The surface this antibody covers is a patchwork of helix, strand and loop. A proline and a pair of phenylalanines offer nonpolar footing, charged and polar helix residues lie around them, and a loop presents valine, histidine, leucine and lysine in a row. It belongs to the Pca operon regulatory protein from Burkholderiales.

The target sequence, which may be one domain of the protein: MHEGVRAPLYASSSGKLVLAFLDAKELEEYLARVELRPIARRSVRSVGELHRQVLSVRAEGVAYSQDEFTNGVVGFSAPVFNVHLKMIACLGLAVPTSIFEPKKLALTKLLKATAQAVTGRISSSTRVP

The starting antibody Fv, with its heavy-chain and light-chain variable domains: VH: QVQLVQSGAEVKKPGSSVKVSCKASGYTSDYDVISWVRQAPGQGLEYLGYIFPAFDIINYNEKFKGRVTITADKSTSTAYMELSSLRSEDTAVYYCARHDVLQYESYTFDVWGQGTMVTVSS VL: DVVMTQSPLSLPVTLGQPASISCRSSQSLVDSDGDTYLNWFQQRPGQSPRRLIYKASNRSSGVPDRFSGSGSGTDFTLKISRVEAEDVGVYYCMQNYSSTRTFGQGTKLEIK

Structure prediction before any mutation:
């Protein structure tokens, strides 16, 4: 049997996107049960902090994992939607922290634009006027 | 709590255009979708289109054949619907409705504006 | 476009009795994950519509237990177990499977 390795949802950018898409009851249940293990230097340390990060993902439309899963690496993810407006995938990139920090806005815009293009191709949506 | 507040009633002549605004107040999200629906007097609900501003995705009901234009201004949390080449049959209450695609219950129109009466008469 | 057909279009009901409204779609509203893109709205006289049911069977917050949705594929039902005076209004089904959303014609519920 093939055994998959999964990052904890609280430590990866794609995991935090998944948490952002849970309904209120599902998120509450996850937060009540989660055991936060420090995995890397900046791993989230409290449920309150994780909750605030999830709310920030909802407000910003992008999730970050900055030295939270792998030291020296920033992961960042944006959602991809189908024609039903259901999130079906996360588009993610990973870069060294030193590269990300001075270019955060530019890299985030590039990621969002790429996720937008992928969403457009999957949905077969009408042409943008 | 999110509220949608629409612009006031309008009276228009045939052949002109109307632009209705829909401002969201309270908690908002980059992933809000704003839809437009109208209801002629004594009639049912008719979908016009939606805008998903985060991804610049716009959908229009083809029945209106390019007479409807939907836009959004993210900086003011306001969506707009413009209907051109107005006819008397366009007399209706125009509603905006929102959902946040990041929440499970928000697959549909979970918050509605108060409606904007548009009357087209000569 | 996905055509949504409601029946009946007019539904007189005695207070306290059950009511049932049908909605049929011209194509399946179920995706490969089993999610169903069928919604029910209530519009009371003089008010904006409000959502009652999403994903065919889930009640929106604040919707009384007497409302329930069921069905799958192309055939859907909204039931009110015991009609109350406040339930008077027009009920619409709507599909959001297609990018172009469509509504049923509406069912006017009246107390007889």
């Amino acid at each position: 049997m093939h055994e998959g390795v999964r990052a904890p949802l609280y430590a990866s950018s794609s995991g935090k996107l998944v948490l952002a898409f849970l309904d209120a009851k599902e998120l509450e249940e996850y937060l009540a049960r989660v055991e936060l293990r420090p995995i890397a230097r900046r791993s989230v340390r409290s449920v309150g902090e994780l909750h605030r990060q999830v709310l920030s993902v909802r407000a910003e439309g992008v999730a970050y994992s900055q030295d939270e899963f792998t030291n020296g690496v920033v992961g960042f993810s944006a959602p991809v939607f189908n024609v039903h407006l259901k999130m079906i995938a996360c588009l993610g990139l990973a870069v060294p922290t030193s590269i990300f920090e001075p270019k955060k806005l530019a890299l985030t815009k590039l990621l969002k634009a790429t996720a937008q293009a992928v969403t457009g191709r999957i949905s077969s949506s009408t042409r943008v006027p | 709590q999110v509220q949608l507040v629409q612009s006031g009633a309008e009276v228009k002549k045939p052949g002109s255009s109307v632009k209705v605004s829909c401002k969201a107040s309270g908690y908002t999200s980059d992933y809000d979708v704003i839809s437009w629906v109208r209801q002629a007097p004594g009639q049912g609900l008719e979908y016009l289109g939606y805008i998903f501003p985060a991804f610049d995705i716009i959908n229009y009901n083809e029945k209106f054949k390019g007479r409807v234009t939907i836009t959004a201004d993210k900086s003011t949390s306001t969506a707009y619907m413009e209907l051109s080449s107005l006819r008397s049959e366009d007399t209706a209450v125009y509603y905006c409705a929102r959902h946040d695609v990041l929440q499970y219950e928000s697959y549909t129109f979970d918050v509605w504006g108060q409606g904007t009466m548009v009357t087209v008469s000569s | 476009d996905v055509v949504m057909t409601q029946s009946p279009l007019s539904l007189p009901v005695t207070l306290g009795q059950p009511a049932s409204i049908s909605c049929r779609s011209s194509q399946s509203l179920v995706d490969s994950d089993g999610d169903t893109y069928l919604n029910w709205f209530q519009q009371r006289p003089g008010q904006s519509p409000r959502r009652l049911i999403y994903k065919a069977s889930n009640r929106s917050s604040g919707v009384p237990d007497r409302f329930s949705g069921s069905g799958s594929g192309t055939d859907f039902t909204l039931k009110i177990s015991r009609v109350e005076a406040e339930d008077v209004g027009v009920y619409y089904c709507m599909q959001n499977y297609s990018s172009t959303r469509t509504f049923g014609q509406g069912t006017k519920l009246e107390i007889k």

All structures and binding effects here are computed, not measured. Residues are numbered sequentially along each chain, rather than by an antibody scheme.

## Leucine and two positive charges

The first candidate combines heavy-chain F55L and Y107K with light-chain Y97R. Heavy-chain Phe55, in CDR-H2, rests against the target's Phe81, Ala115, Gln116 and Thr119, while heavy-chain Tyr107 has no lasting contact. Light-chain Tyr97, in CDR-L3, lies against the target's His84 and makes a backbone hydrogen bond to it. Would these swaps be a step backward?

Yes, predicted binding worsens, and the starting design stays. The complex cannot be modelled reliably, so there are no new contacts to explain why.

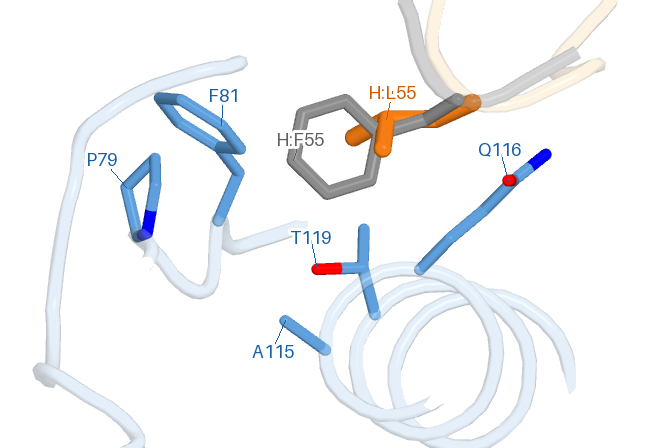
Heavy-chain F55L near the target's Phe81, Gln116 and Thr119, with the old side chain gray, the new one orange and target residues blue. These views use one predicted model apiece and draw its polar contacts as dashes; a bond that most other predictions lack is treated as absent in the text.

## Arginine, methionine and histidine

Heavy-chain F55M and light-chain Y97H revisit two of those sites, joined by heavy-chain Y27R in CDR-H1, where the tyrosine grazes the target's Leu55, Arg58 and Ala59. Is it fair to say this candidate outperforms the starting design?

No, predicted performance is on par, and the swaps are not kept. Heavy-chain Met55 still covers the target's Phe81, Gln116 and Thr119, light-chain His97 preserves the tyrosine's contacts, and heavy-chain Arg27 finds no regular partner. Nearby, light-chain Asp31 trades its salt bridge with the target's Lys86 for a hydrogen bond to His84. Methionine and histidine seem to be passable stand-ins here.

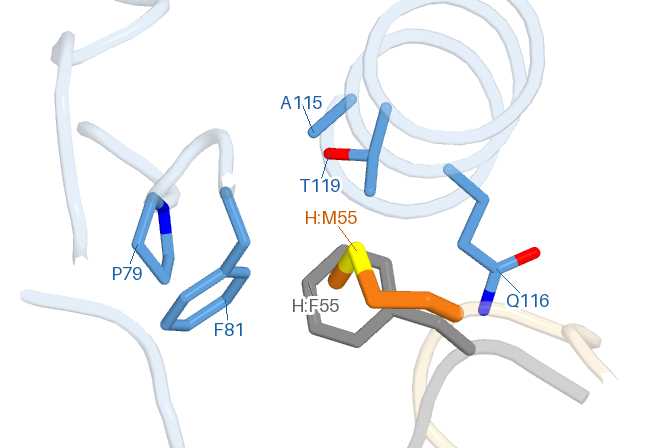
Heavy-chain F55M beside the target's Phe81, Gln116 and Thr119.

## Histidine in CDR-L3

Light-chain N96H replaces an asparagine with no consistent hold on the target. Does it improve recognition?

No, predicted recognition is about the same, so the asparagine stays. Light-chain His96 only brushes the target's His84, and heavy-chain His99 now meets the target's Leu85, apparently too little to matter.

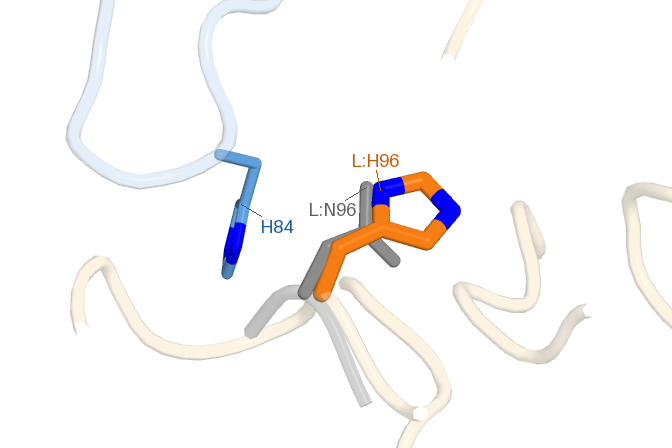
Light-chain N96H beside the target's His84.

## A hydroxyl in CDR-H2

Heavy-chain F55Y adds a hydroxyl to the ring that sits against the target's Phe81, Ala115, Gln116 and Thr119. Is this candidate a poorer binder than the starting design?

No, it is predicted to be a far better one, and it becomes the best design so far. Heavy-chain Tyr55 keeps those contacts, hydrogen-bonds to the backbone of the target's Pro79 and adds a backbone hydrogen bond with Gln116. In this pose, the hydroxyl probably pays off by reaching a polar partner without disturbing the ring's fit.

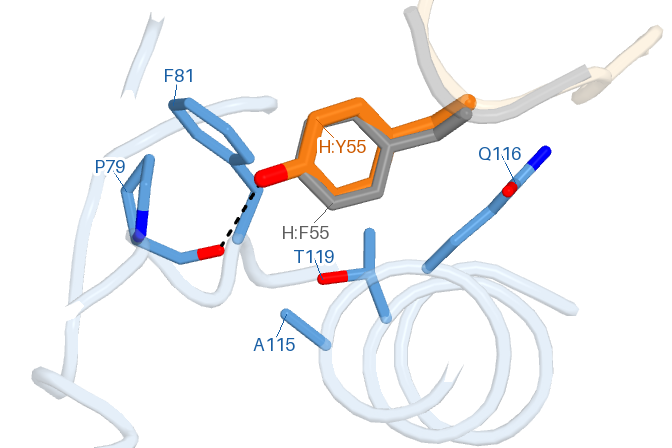
Heavy-chain F55Y among the target's Pro79, Phe81, Ala115, Gln116 and Thr119.

## Two phenylalanines and a glycine

Next come heavy-chain Y31F, Y55F and T108G. Tyr31, in CDR-H1, touches the target's Gly61 and Phe81 and hydrogen-bonds to the Gly61 backbone. Heavy-chain Tyr55 has the contacts just described, and Thr108, in CDR-H3, has no stable ones. Would this set be a step backward?

No, it is a predicted step forward, and all three swaps carry on. The antibody shifts, putting heavy-chain Phe31 against the target's Phe21 and Arg58, and heavy-chain Phe55 against its Phe21, Gly61, Pro79 and Phe81. Heavy-chain Ile57 reaches the target's Phe81, while heavy-chain Val101 leaves Phe81 and Leu85. Without hydroxyls to satisfy, the rings may be free to settle around the target's Phe21, though the glycine could also contribute.

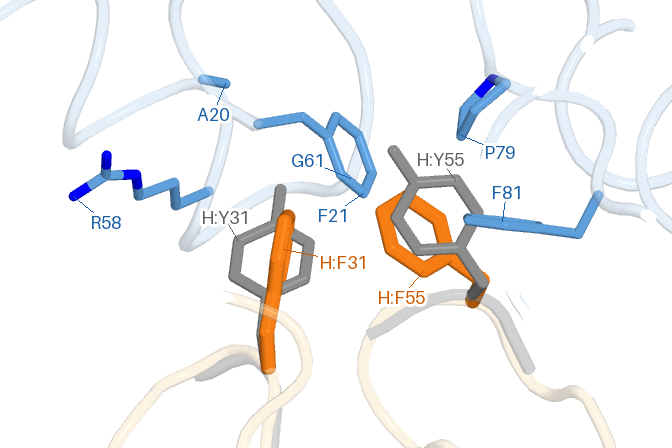
Heavy-chain Y55F and Y31F near the target's Phe21, Arg58, Gly61, Pro79 and Phe81, with the old binder laid onto the new pose.

## A shorter side chain in CDR-H3

Heavy-chain Q103S trims a glutamine that makes no sustained contact with the target. Can we say it outperforms the best design so far?

No, it is predicted to underperform and is dropped. The serine does not engage the target either, so contacts leave this result unexplained.

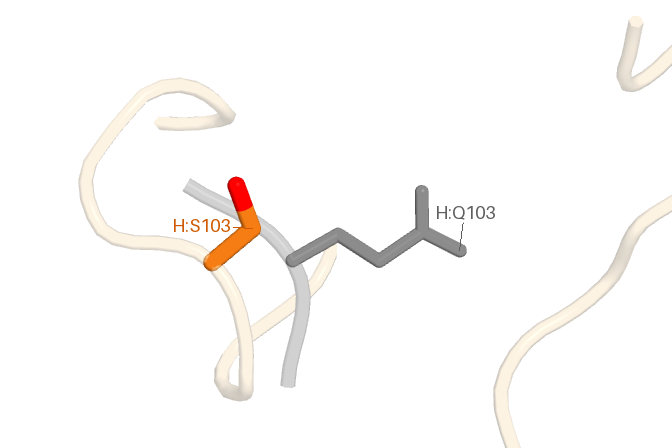
Heavy-chain Q103S, with no target residue close enough to be drawn.

## Changes in CDR-H2 and CDR-L3

This candidate joins heavy-chain F52Y and D56S to light-chain S99F. Heavy-chain Phe52 leans on the target's Phe81 and Leu85, heavy-chain Asp56 has a backbone hydrogen bond to its Gln116, and light-chain Ser99 skims its Val83. Do the swaps improve recognition?

No, predicted recognition is far worse, and none is kept. Heavy-chain Tyr52 holds only the target's Phe81, and heavy-chain Ser56 loses the hydrogen bond. Light-chain Phe99 spreads over the target's Val83, Ser123 and Arg127, but heavy-chain Leu102 loses its contact with Arg58, and light-chain Tyr37 its hydrogen bond to Lys86. The added bulk may unseat other parts of the interface, although no single swap can be blamed.

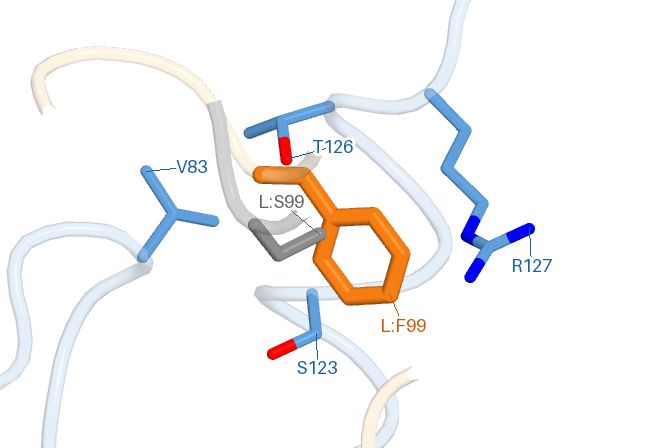
Light-chain S99F near the target's Val83, Ser123, Thr126 and Arg127.

## Isoleucine in CDR-L1

Light-chain Y37I replaces a tyrosine that presses against the target's His84 and hydrogen-bonds to its Lys86. Is this a poorer binder than the best design so far?

Yes, it is predicted to be poorer, so the tyrosine remains. Isoleucine still touches the target's His84, but its side chain cannot hydrogen-bond. That loss is the likely cost, even though heavy-chain Tyr107 steps in to contact both target residues.

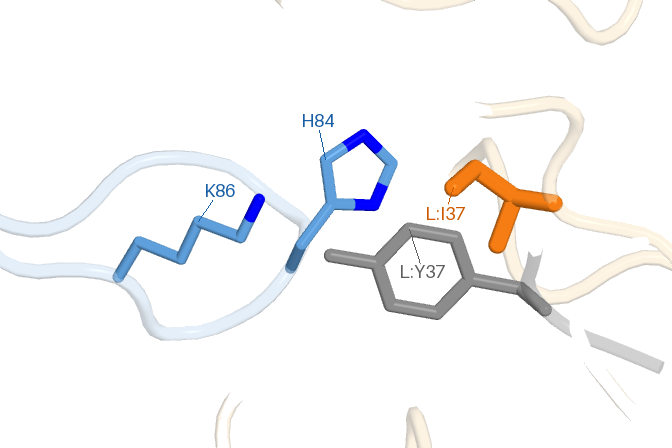
Light-chain Y37I beside the target's His84 and Lys86.

## A charge reversal and two small additions

Here the swaps are heavy-chain D30R and A54V with light-chain S99T. Heavy-chain Asp30 lies against the target's Arg58, heavy-chain Ala54 just reaches its Gly61, and light-chain Ser99 grazes its Val83. Would these changes set the binder back?

No, they move it forward in the predictions, giving a new best design so far. Heavy-chain Arg30 spans the target's Arg58 and Ala59, heavy-chain Val54 lightly brushes its Arg58 through Gly61 and Lys112, and light-chain Thr99 settles onto its Val83. Larger side chains may be filling gaps at the rim, but their shares of the gain cannot be separated.

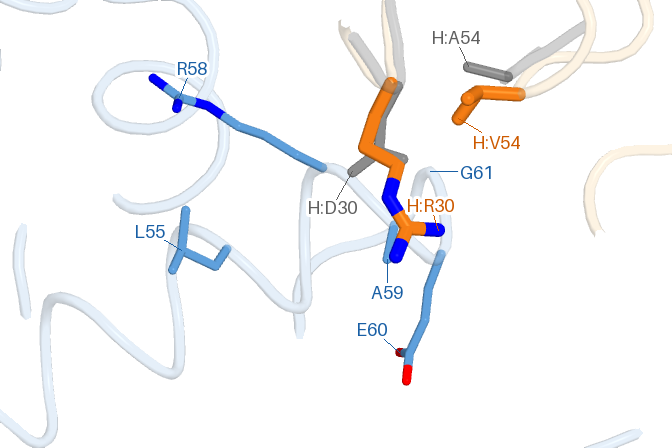
Heavy-chain D30R and A54V near the target's Arg58, Ala59, Glu60 and Gly61.

## Position 31 on both chains

Heavy-chain F31Y comes with light-chain D31S and R101E. Heavy-chain Phe31 contacts the target's Phe21 and Arg58. Light-chain Asp31 touches the target's His84 and forms a salt bridge with its Lys86, while light-chain Arg101 skims its Val83. Does this candidate outperform the best design so far?

No, it is expected to underperform and is set aside. Heavy-chain Tyr31 keeps the ring's partners, and light-chain Glu101 has none. Light-chain Ser31 hydrogen-bonds to the target's His84 but gives up the salt bridge, and light-chain Lys55 now sits near the target's Lys86. A less favorable balance of charge there is one plausible cause.

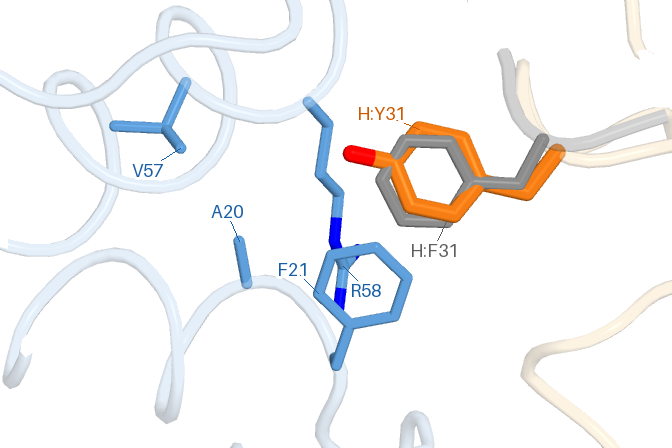
Heavy-chain F31Y near the target's Ala20, Phe21, Val57 and Arg58.

## Two lysines and a tyrosine

This set is heavy-chain R30K and F55Y with light-chain R101K. Heavy-chain Arg30 lies along the target's Arg58 and Ala59, heavy-chain Phe55 nestles among its Phe21, Gly61, Pro79 and Phe81, and light-chain Arg101 just reaches its Val83. Is the target recognized any better?

No, modelled recognition is far worse, and the swaps are discarded. The pose shifts, with heavy-chain Tyr55 regaining its hydrogen bond to the target's Pro79 backbone. Heavy-chain Phe31 leaves the target's Phe21 and Arg58 for Gly61, Pro79 and Phe81, and heavy-chain Lys30 lands near the like-charged Lys112 of the target. Tyrosine may favor the earlier pose, which no longer seems to suit its neighbors.

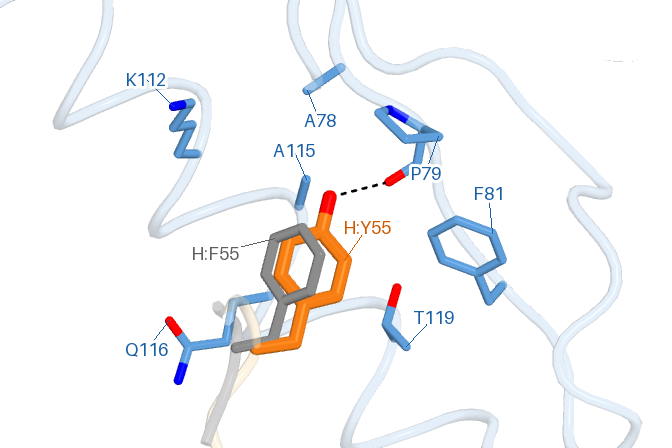
Heavy-chain F55Y near the target's Pro79, Phe81, Lys112 and Gln116, with the old binder laid onto the new pose.

## Moving arginines around

Heavy-chain R30D and F52R accompany light-chain T99R. Heavy-chain Arg30 contacts the target's Arg58 and Ala59, heavy-chain Phe52 its Phe81, and light-chain Thr99 its Val83. Is the result a poorer binder?

Yes, it is computed to be poorer and goes no further. Heavy-chain Asp30 keeps the same neighbors, and heavy-chain Arg52 meets the target's Phe81 and Leu85. Light-chain Arg99 leaves the target's Val83 and merely grazes Ser123. Putting a charge against nonpolar residues and losing the threonine's fit could both be costly.

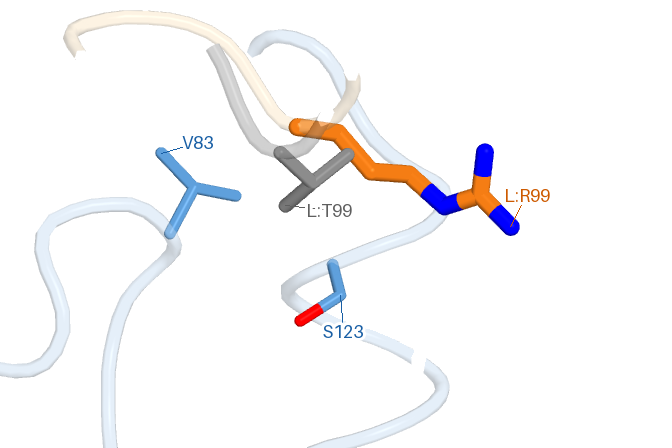
Light-chain T99R near the target's Val83 and Ser123.

## Three heavy-chain aromatics

Heavy-chain F31E, F52W and Y107H change three rings. The first rests on the target's Phe21 and Arg58, the second on its Phe81, and the third brushes its Lys86. Would changing them be a step backward?

Yes, predicted binding worsens, so the existing rings stay. Heavy-chain Trp52 reaches the target's Phe21, Phe81 and Leu85, but heavy-chain Glu31 retains only the Arg58 contact, and heavy-chain His107 has no regular partner. The tryptophan's wider reach may not make up for the missing CDR-H1 ring, or its size may carry a cost too.

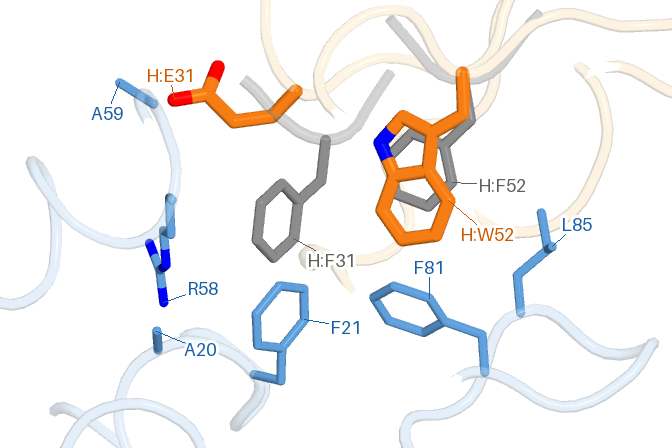
Heavy-chain F52W and F31E near the target's Phe21, Arg58, Phe81 and Leu85.

## Threonine in CDR-H2

Heavy-chain Y50T replaces a tyrosine that leans on the target's Leu85. Is it fair to say this outperforms the best design so far?

No, it is predicted to underperform, and the tyrosine is retained. Threonine seems too short to reach the target's Leu85, and a new contact between heavy-chain Phe31 and the target's Ala20 apparently does not compensate.

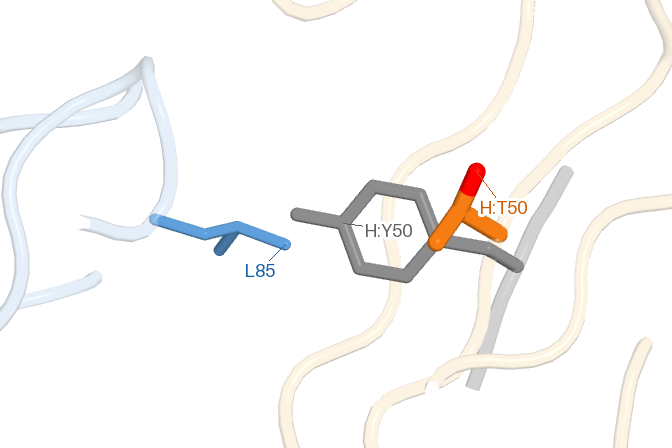
Heavy-chain Y50T beside the target's Leu85.

## What the predictions favor

The best design overall is the ninth candidate: VH: QVQLVQSGAEVKKPGSSVKVSCKASGYTSRFDVISWVRQAPGQGLEYLGYIFPVFDIINYNEKFKGRVTITADKSTSTAYMELSSLRSEDTAVYYCARHDVLQYESYGFDVWGQGTMVTVSS VL: DVVMTQSPLSLPVTLGQPASISCRSSQSLVDSDGDTYLNWFQQRPGQSPRRLIYKASNRSSGVPDRFSGSGSGTDFTLKISRVEAEDVGVYYCMQNYSTTRTFGQGTKLEIK

It differs from the start by heavy-chain D30R, Y31F, A54V and T108G and light-chain S99T. Its interface is modelled with confidence, and it is predicted to bind far better than the starting design.

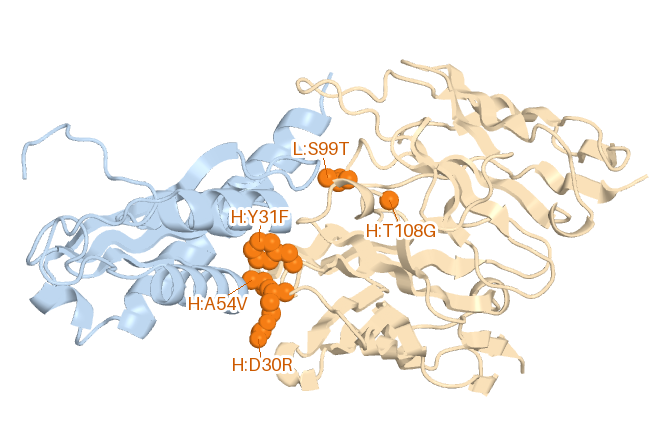
The whole final complex, with the target pale blue, the binder pale orange and side chains that differ from the start as orange spheres.

On the heavy chain, the predictions favor rings against the target's nonpolar patch. Phe31, Phe52 and Phe55 cover the area around the target's Phe21 and Phe81, supported by heavy-chain Ile57, Val101 and Leu102, while heavy-chain Tyr50 and Val33 meet the target's Leu85. The choice at heavy-chain position 55 appears to depend on context: tyrosine in the starting pose, phenylalanine in the shifted one.

On the light chain, they favor negative charge and hydrogen bonding around the target's Lys86, supplied by Asp31, Asp33, Asp35 and Tyr37, with light-chain Tyr97 against the target's His84. At the rim, heavy-chain Arg30 and Val54 and light-chain Thr99 do well as a group.

The clearest things to avoid are the swaps that weaken predicted binding on their own: heavy-chain Y50T and Q103S, and light-chain Y37I. More tentatively, the combined swaps argue against charged side chains on the nonpolar patch, bulky ones at light-chain position 99, and positive charge close to the target's Lys86 or Lys112.